Side-chain replacements in a minibinder against a 4-vinyl reductase 4VR domain-containing protein

Target sequence: MIEKVGYFLGKLVKVEDGLSGLKKGFEKFFNELKEFQDFEFSAKITEDKLITKSKCPIHKYFGFYCDKFCLSFVEGFARAYGVTKVRRVERQPKSDYCVFEFEI

Starting binder sequence: NVPDYSEKEFKEAAQFLVNLFRDMVRHMIERTRREKKQGKLTKEEVKEVIKIMRGIMRFFKFIAYQKGQGNVFKEFDKEFDDFVKEVRKIAKQ

Modelled complex:
């Protein structure tokens, strides 16, 4: 179900397919989220990968949910753009940021 | 490309978010009770947990808003209002 929610939101903000579209989609989405939570978010495309970095205030209280729901959410979001390879390569609190990599 | 979601699927997703929010509220209340019993619950912590849950509620409502799920908004508001009352009650004990 969380994957379906991610897909819905990805589609809602989509203006184009692919990694470039997904970058714009995440940027739009997280800009809206800043009204509700103190997220830090950045994204860049390098070597045919989209790399996202986020710092989330929710992790302190709901870290056990991060493993089950956060990855599924971004997988669904990415699928709306035709991006099917998603990995979480770094995770709070061991890292300062949660880092995801996205590939077609 | 990828299939669109049907109206039924949007309604199911919105109800899922309400249920998830209820579960998150339950976990936060349990955490707050444990911290109170341990003498670790400060006024600053109470303010922070309310802020965090409000943000989660607003995010889930933003998702649900996109498809006009108005009755789902009332469920979110009720769960959050009950959460705030319970956390403040715990803090006074």
């Amino acid at each position: 179900m969380i994957e379906k929610v991610g897909y819905f939101l990805g589609k809602l903000v989509k203006v184009e397919d692919g990694l470039s579209g997904l970058k714009k989609g995440f940027e739009k989405f997280f800009n809206e989220l800043k009204e509700f939570q103190d997220f830090e978010f950045s994204a860049k495309i390098t070597e045919d990968k989209l790399i996202t970095k986020s710092k989330c205030p929710i992790h302190k209280y709901f870290g056990f949910y991060c493993d089950k729901f956060c990855l599924s959410f971004v997988e669904g979001f990415a699928r709306a753009y035709g991006v099917t390879k998603v990995r979480r390569v770094e995770r709070q609190p061991k890292s300062d940021y949660c880092v995801f990599e996205f590939e077609i | 490309n990828v299939p669109d979601y049907s109206e039924k699927e949007f309604k199911e997703a919105a109800q899922f978010l309400v249920n998830l929010f209820r579960d998150m509220v339950r976990h936060m209340i349990e955490r707050t009770r444990r911290e109170k019993k341990q003498g670790k619950l400060t006024k600053e912590e109470v303010k922070e947990v309310i802020k965090i849950m409000r943000g989660i509620m607003r995010f889930f409502k933003f998702i649900a808003y996109q498809k006009g799920q108005g009755n789902v908004f009332k469920e979110f508001d009720k769960e959050f209002d009950d959460f705030v009352k319970e956390v403040r009650k715990i803090a006074k004990q």

Every structure and every effect on binding described here is a computed prediction, not a measurement.

1. With glutamate in place of Arg31 and tryptophan in place of Ile52, predicted binding comes out far weaker than for the starting design, the initial reference. Both original residues, one on each binder helix, pack against target Tyr61, and Ile52 also meets target Pro57. The variant has no reliable pose, so neither the charge reversal nor the added bulk can be singled out. The reference stays.

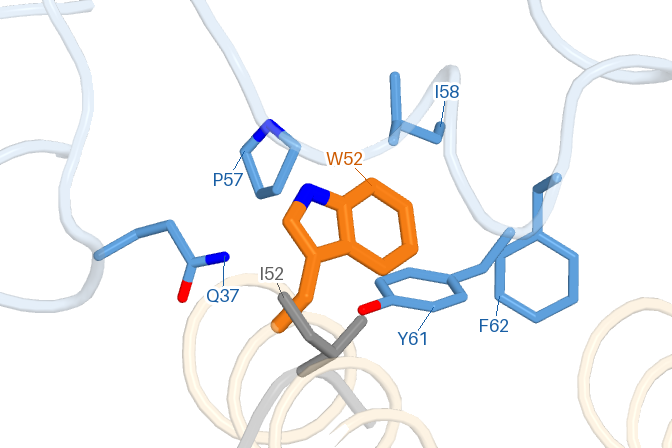
Tryptophan in place of Ile52 near target Pro57 and Tyr61, with the old side chain gray, the new one orange and target residues blue. In every panel, a dashed line is a polar contact in that particular model; some don't hold up in repeat predictions, and the text doesn't count them.

2. In the variant with tryptophan in place of Pro3, glutamine in place of Asp4 and methionine in place of Ile56, the modelled interaction is preserved. In the binder's N-terminal loop, Trp3 packs on target Phe8, while the neutral Gln4 gives up a salt bridge to target Lys11. On the second helix, Met56 keeps target Ile58 but loses target Phe62. Gains and losses may cancel, and none of the replacements is kept.

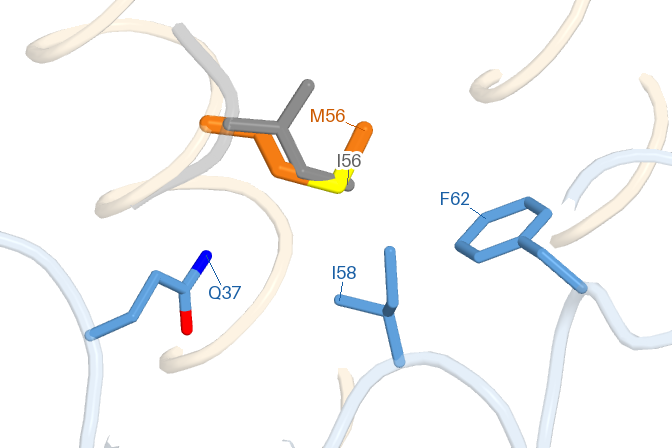
Methionine in place of Ile56, with target Ile58 and Phe62.

3. Methionine in place of Lys67, compared with the reference, produces far tighter predicted binding. The lysine, on the second helix, packs only on target Phe8. Methionine reaches target Val5 as well, and binder Pro3 gains packing on target Phe8 and Lys11. A flexible, uncharged side chain probably suits this hydrophobic patch better than one ending in a charge. This becomes the reference.

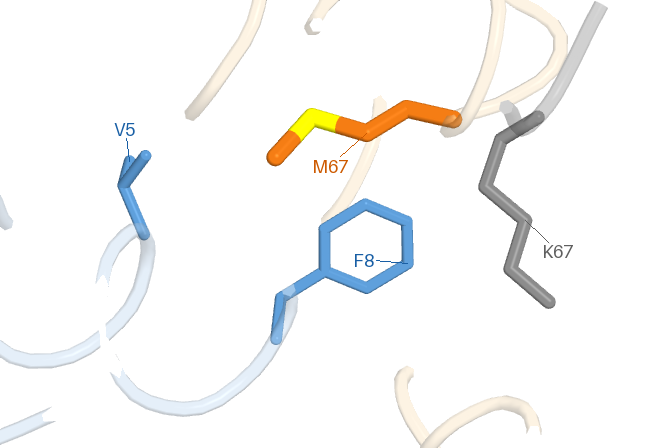
Methionine in place of Lys67, with target Val5 and Phe8.

4. With isoleucine in place of Asp23, computed binding comes out far weaker. The aspartate, on the first helix, only grazes target Tyr65, whereas isoleucine packs on target Phe64. Elsewhere, binder Glu48 loses its salt bridge to target Lys60 and its hydrogen bond and packing with target Tyr61. The new contact may come with an unfavorable shift in the pose. Asp23 stays.

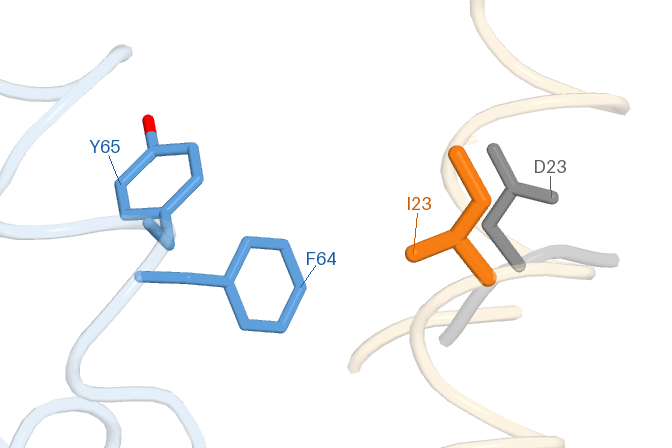
Isoleucine in place of Asp23, with target Phe64 and Tyr65.

5. In the variant with leucine in place of both Val2 and Ala13, the predicted interaction is strengthened. Both original side chains hardly reach the target. Leu2, in the loop, now packs on target Phe8 and Leu12, and Leu13, on the first helix, on target Met1 and Lys4. The longer side chains plausibly fill spare room, though their shares cannot be separated. Both enter the reference.

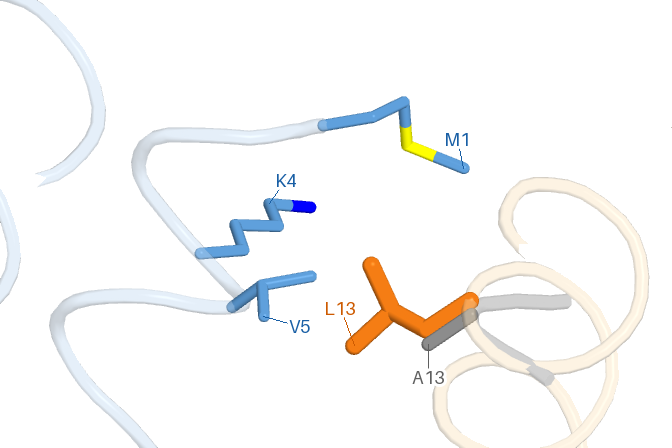
Leucine in place of Ala13, with target Met1, Lys4 and Val5.

6. Arginine in place of Pro3, valine in place of Phe16 and histidine in place of Glu45 together produce looser modelled binding. Pro3 packs on target Tyr7, Phe8 and Lys11, but arginine finds no lasting partner. The smaller Val16 keeps target Met1 and loses target Ile2, while position 45 gives up only a marginal contact with target Tyr61. Lost nonpolar packing is a likely cause, and the reference stands.

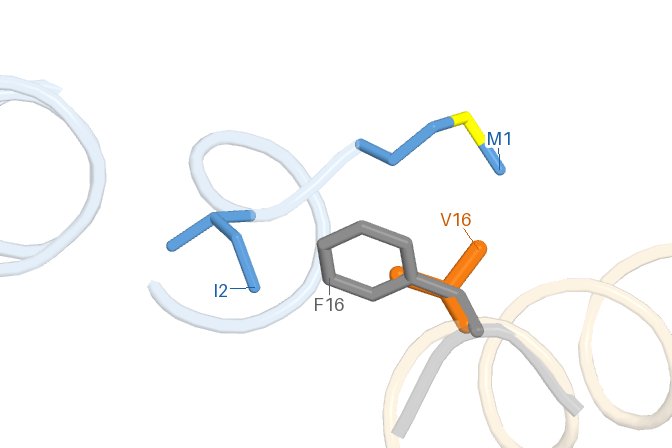
Valine in place of Phe16, with target Met1 and Ile2.

7. With tryptophan in place of Tyr5, tyrosine in place of Arg31 and tryptophan in place of Phe62, predicted binding comes out stronger. Trp5 gives up a hydrogen bond to the backbone of target Lys4 but extends its packing from that residue to target Tyr7 and Phe8. Tyr31 lies against target Tyr61, as the arginine does. Trp62, on the second helix, adds target Leu9 to its contacts with target Leu12 and Phe36. Broader rings may cover these surfaces better, and all three replacements join the reference.

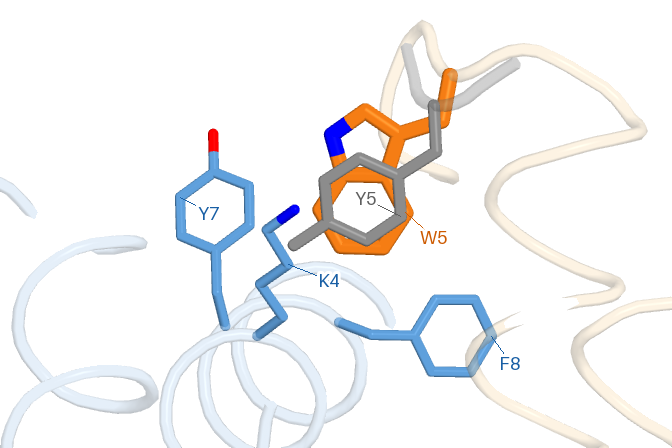
Tryptophan in place of Tyr5, with target Lys4, Tyr7 and Phe8.

8. In the variant with valine in place of Leu17, the computed interaction is preserved. Either side chain only brushes target Val5 from the first helix, which suggests that the position contributes little. Binder Glu9 loses its salt bridge to target Lys4 and binder Leu13 gains target Val5, with no net effect. Leu17 stays.

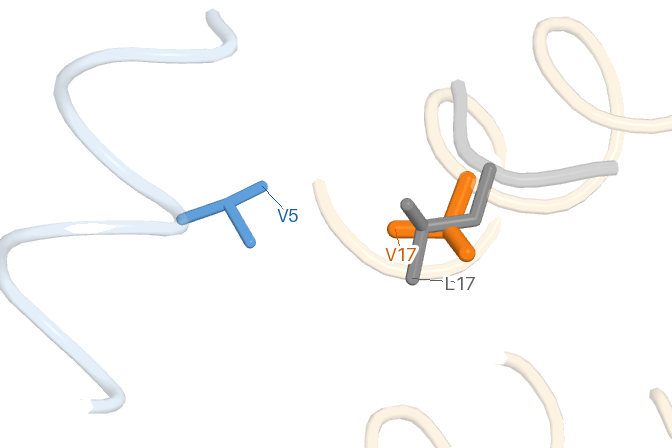
Valine in place of Leu17, with target Val5.

9. Valine in place of Asp23 and tyrosine in place of Ile52 produce predicted binding equivalent to the reference. Val23 packs on target Phe64, as isoleucine does in trial 4. Tyr52 spreads over target Gln37, Pro57, Tyr61 and Phe62, but binder Glu48 and Val49 lose their packing on target Tyr61. Either valine is better tolerated than isoleucine at position 23, or the tyrosine offsets its cost. Neither replacement is kept.

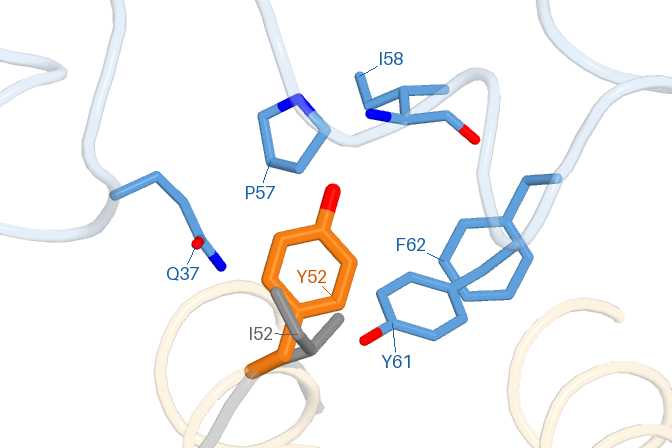
Tyrosine in place of Ile52, with target Gln37, Pro57, Ile58, Tyr61 and Phe62.

10. With arginine in place of His27, modelled binding comes out about equal. The histidine, on the first helix, hydrogen bonds to the backbone of target Tyr61 and packs on target Phe62 and Phe64. Arginine keeps only Phe64 of these but reaches target Tyr65, apparently an even trade. His27 stays.

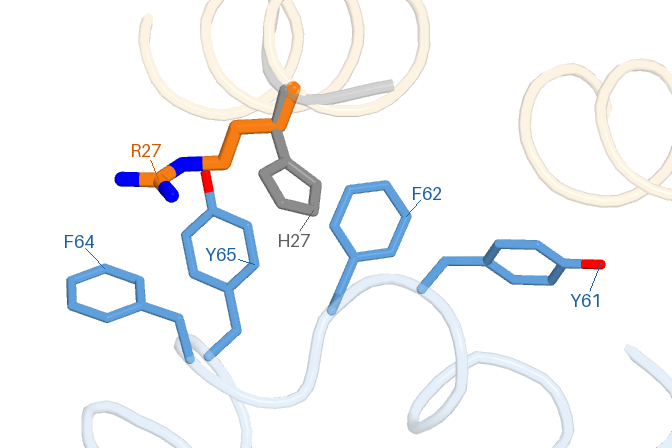
Arginine in place of His27, with target Tyr61, Phe62, Phe64 and Tyr65.

11. In the variant with arginine in place of Glu9 and valine in place of Leu13, the predicted interaction is preserved. A salt bridge from the first helix to target Lys4 gives way to a close pair of like charges, and the shorter Val13 loses target Met1. Both changes look unfavorable, so the contacts do not readily explain the result. The reference is unchanged.

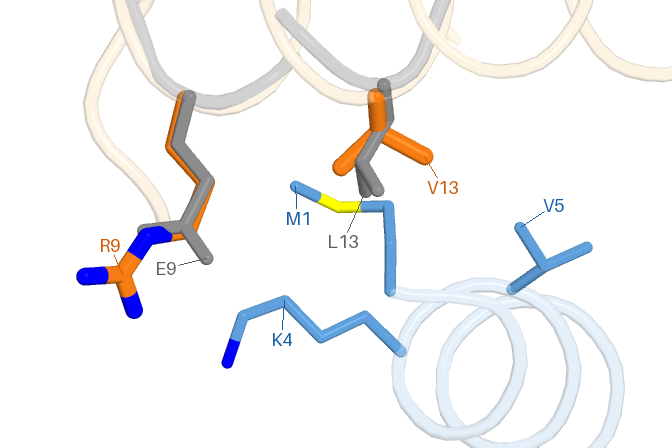
Arginine in place of Glu9 and valine in place of Leu13, with target Met1, Lys4 and Val5.

12. Glutamate in place of Gln38, phenylalanine in place of Ile52 and histidine in place of Gln66 produce equivalent computed binding. Position 38 stays clear of the target, and His66 packs on target Phe8 and Leu12 just as glutamine does. Phe52 adds packing on target Gln37, Pro57 and Phe62, while binder Ile56 loses target Phe62. As in trial 9, the ring seems partly to take over its neighbors' contacts. None is carried forward.

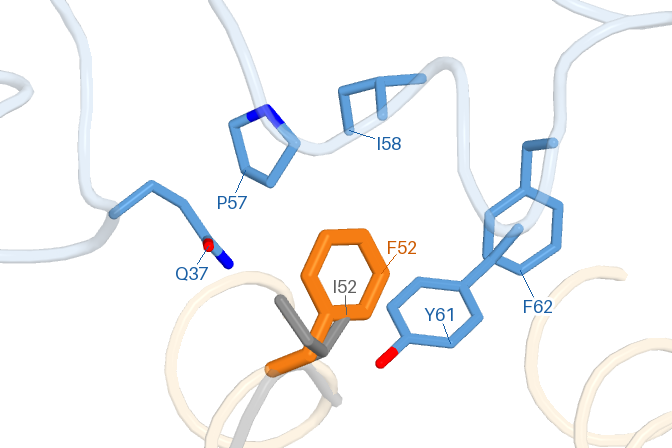
Phenylalanine in place of Ile52, with target Gln37, Pro57, Ile58, Tyr61 and Phe62.

13. With tyrosine in place of Glu9, predicted binding comes out weaker. The ring scarcely meets target Lys4, and the salt bridge disappears, but trials 8 and 11 tolerate that loss. A likelier cause is disturbance of the binder's loop, where Leu2 and Pro3 both lose target Phe8 and Pro3 also loses target Lys11. Glu9 stays.

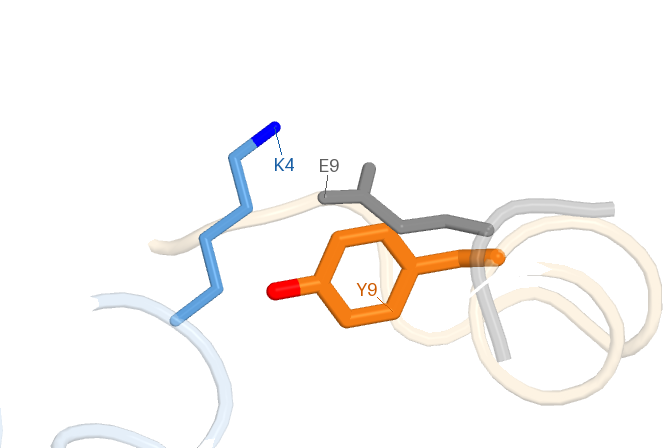
Tyrosine in place of Glu9, with target Lys4.

14. In the variant with isoleucine in place of Val49, the modelled interaction is preserved. Both branched side chains pack on target Tyr61 from the second helix, and the extra carbon finds no new partner. Val49 stays.

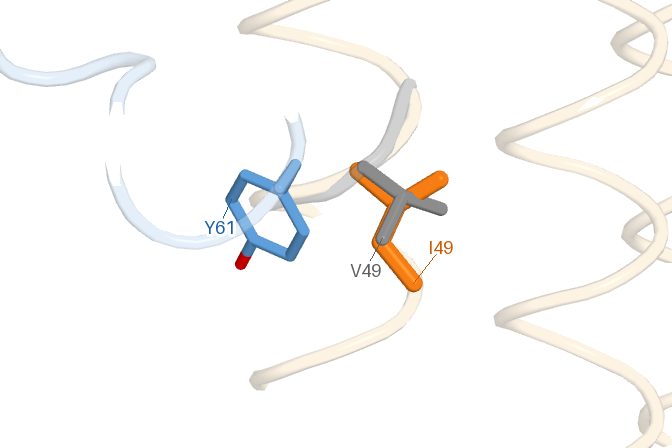
Isoleucine in place of Val49, with target Tyr61.

15. Phenylalanine in place of Asn1 and tyrosine in place of His27 produce looser predicted binding. Position 1 remains marginal, skimming target Lys11. Tyr27 keeps the hydrogen bond to the backbone of target Tyr61 and the packing on target Phe62, but loses target Phe64, which both histidine and arginine reach. That loss may matter, though the two replacements are not separated. The reference stands.

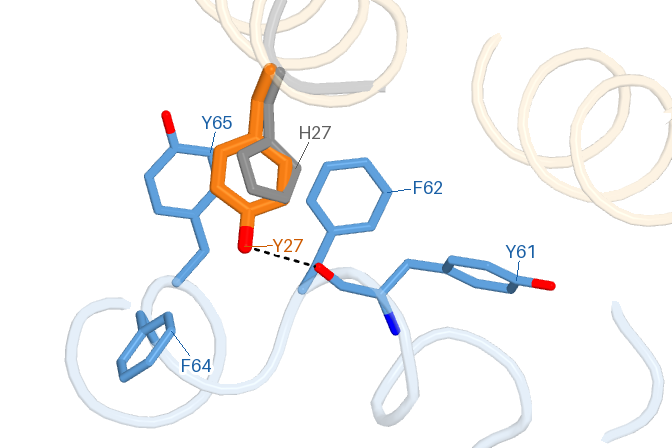
Tyrosine in place of His27, with target Tyr61, Phe62, Phe64 and Tyr65.

16. With tyrosine in place of Pro3, tryptophan in place of Met53 and isoleucine in place of Gln66, computed binding comes out weaker. Tyr3 gains hydrogen bonds to the target backbone at Phe8 and Leu12 but loses target Tyr7. Trp53, on the second helix, packs on target Tyr61 instead of Phe62, and binder Met28 also loses target Phe62. Ile66 loses target Leu12. Thinner packing at several sites may outweigh the new bonds, and none of the replacements is kept.

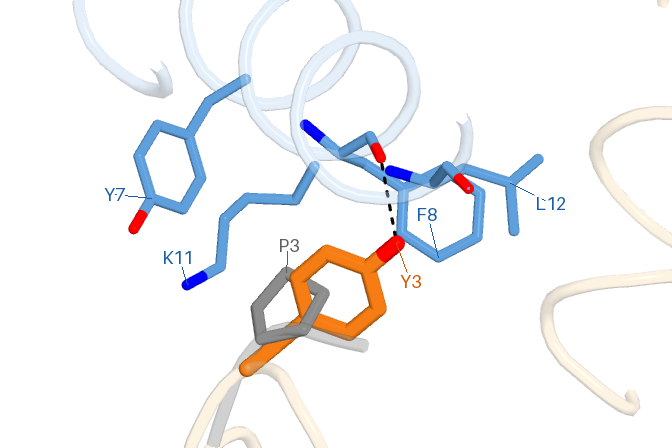
Tyrosine in place of Pro3, with target Tyr7, Phe8, Lys11 and Leu12.

The best design is the one from trial 7, which carries Leu2, Trp5, Leu13, Tyr31, Trp62 and Met67. It has a confidently modelled interface and is predicted to bind far more tightly than the starting design.

Final binder sequence: NLPDWSEKEFKELAQFLVNLFRDMVRHMIEYTRREKKQGKLTKEEVKEVIKIMRGIMRFFKWIAYQMGQGNVFKEFDKEFDDFVKEVRKIAKQ

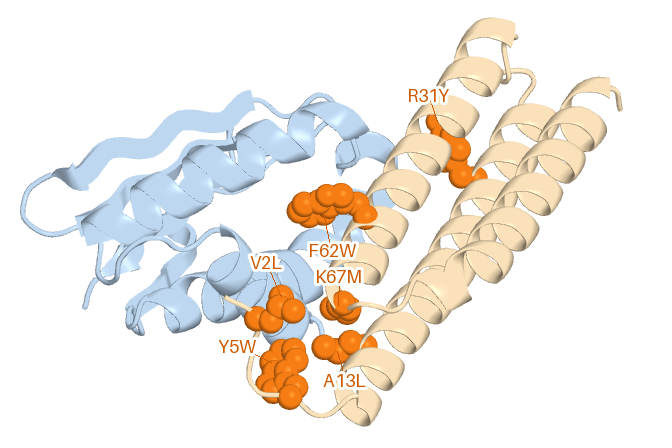
The final complex, with the target pale blue, the binder pale orange and the side chains that differ from the start as orange spheres.

The predictions favor broad nonpolar coverage of the target from Met1 to Leu12, especially Phe8. The clearest single gain comes from uncharged methionine at binder position 67. Leucines at 2 and 13 and tryptophans at 5 and 62 are favored within their combinations, alongside the existing Pro3 and Phe16. Binder Phe59 and Trp62 supply aromatic cover for target Phe36 and its neighbors.

Around target Tyr61 and Phe62, the predictions favor keeping the binder's Met24, Met28, Tyr31 and Met53, with an aliphatic residue at 49 and a side chain at 27 that reaches target Phe64. Isoleucine suffices at 52, where variants with phenylalanine or tyrosine bring no net gain, and the salt bridge from binder Glu9 appears dispensable.

Isoleucine at 23 and tyrosine at 9 are each disfavored alone, and glutamate at 31 with tryptophan at 52 is strongly disfavored as a pair. The other weaker combinations suggest caution about replacing Pro3, shrinking Phe16, or placing tyrosine at 27 or tryptophan at 53. Added bulk tends to be favored where it extends packing without displacing the contacts already there.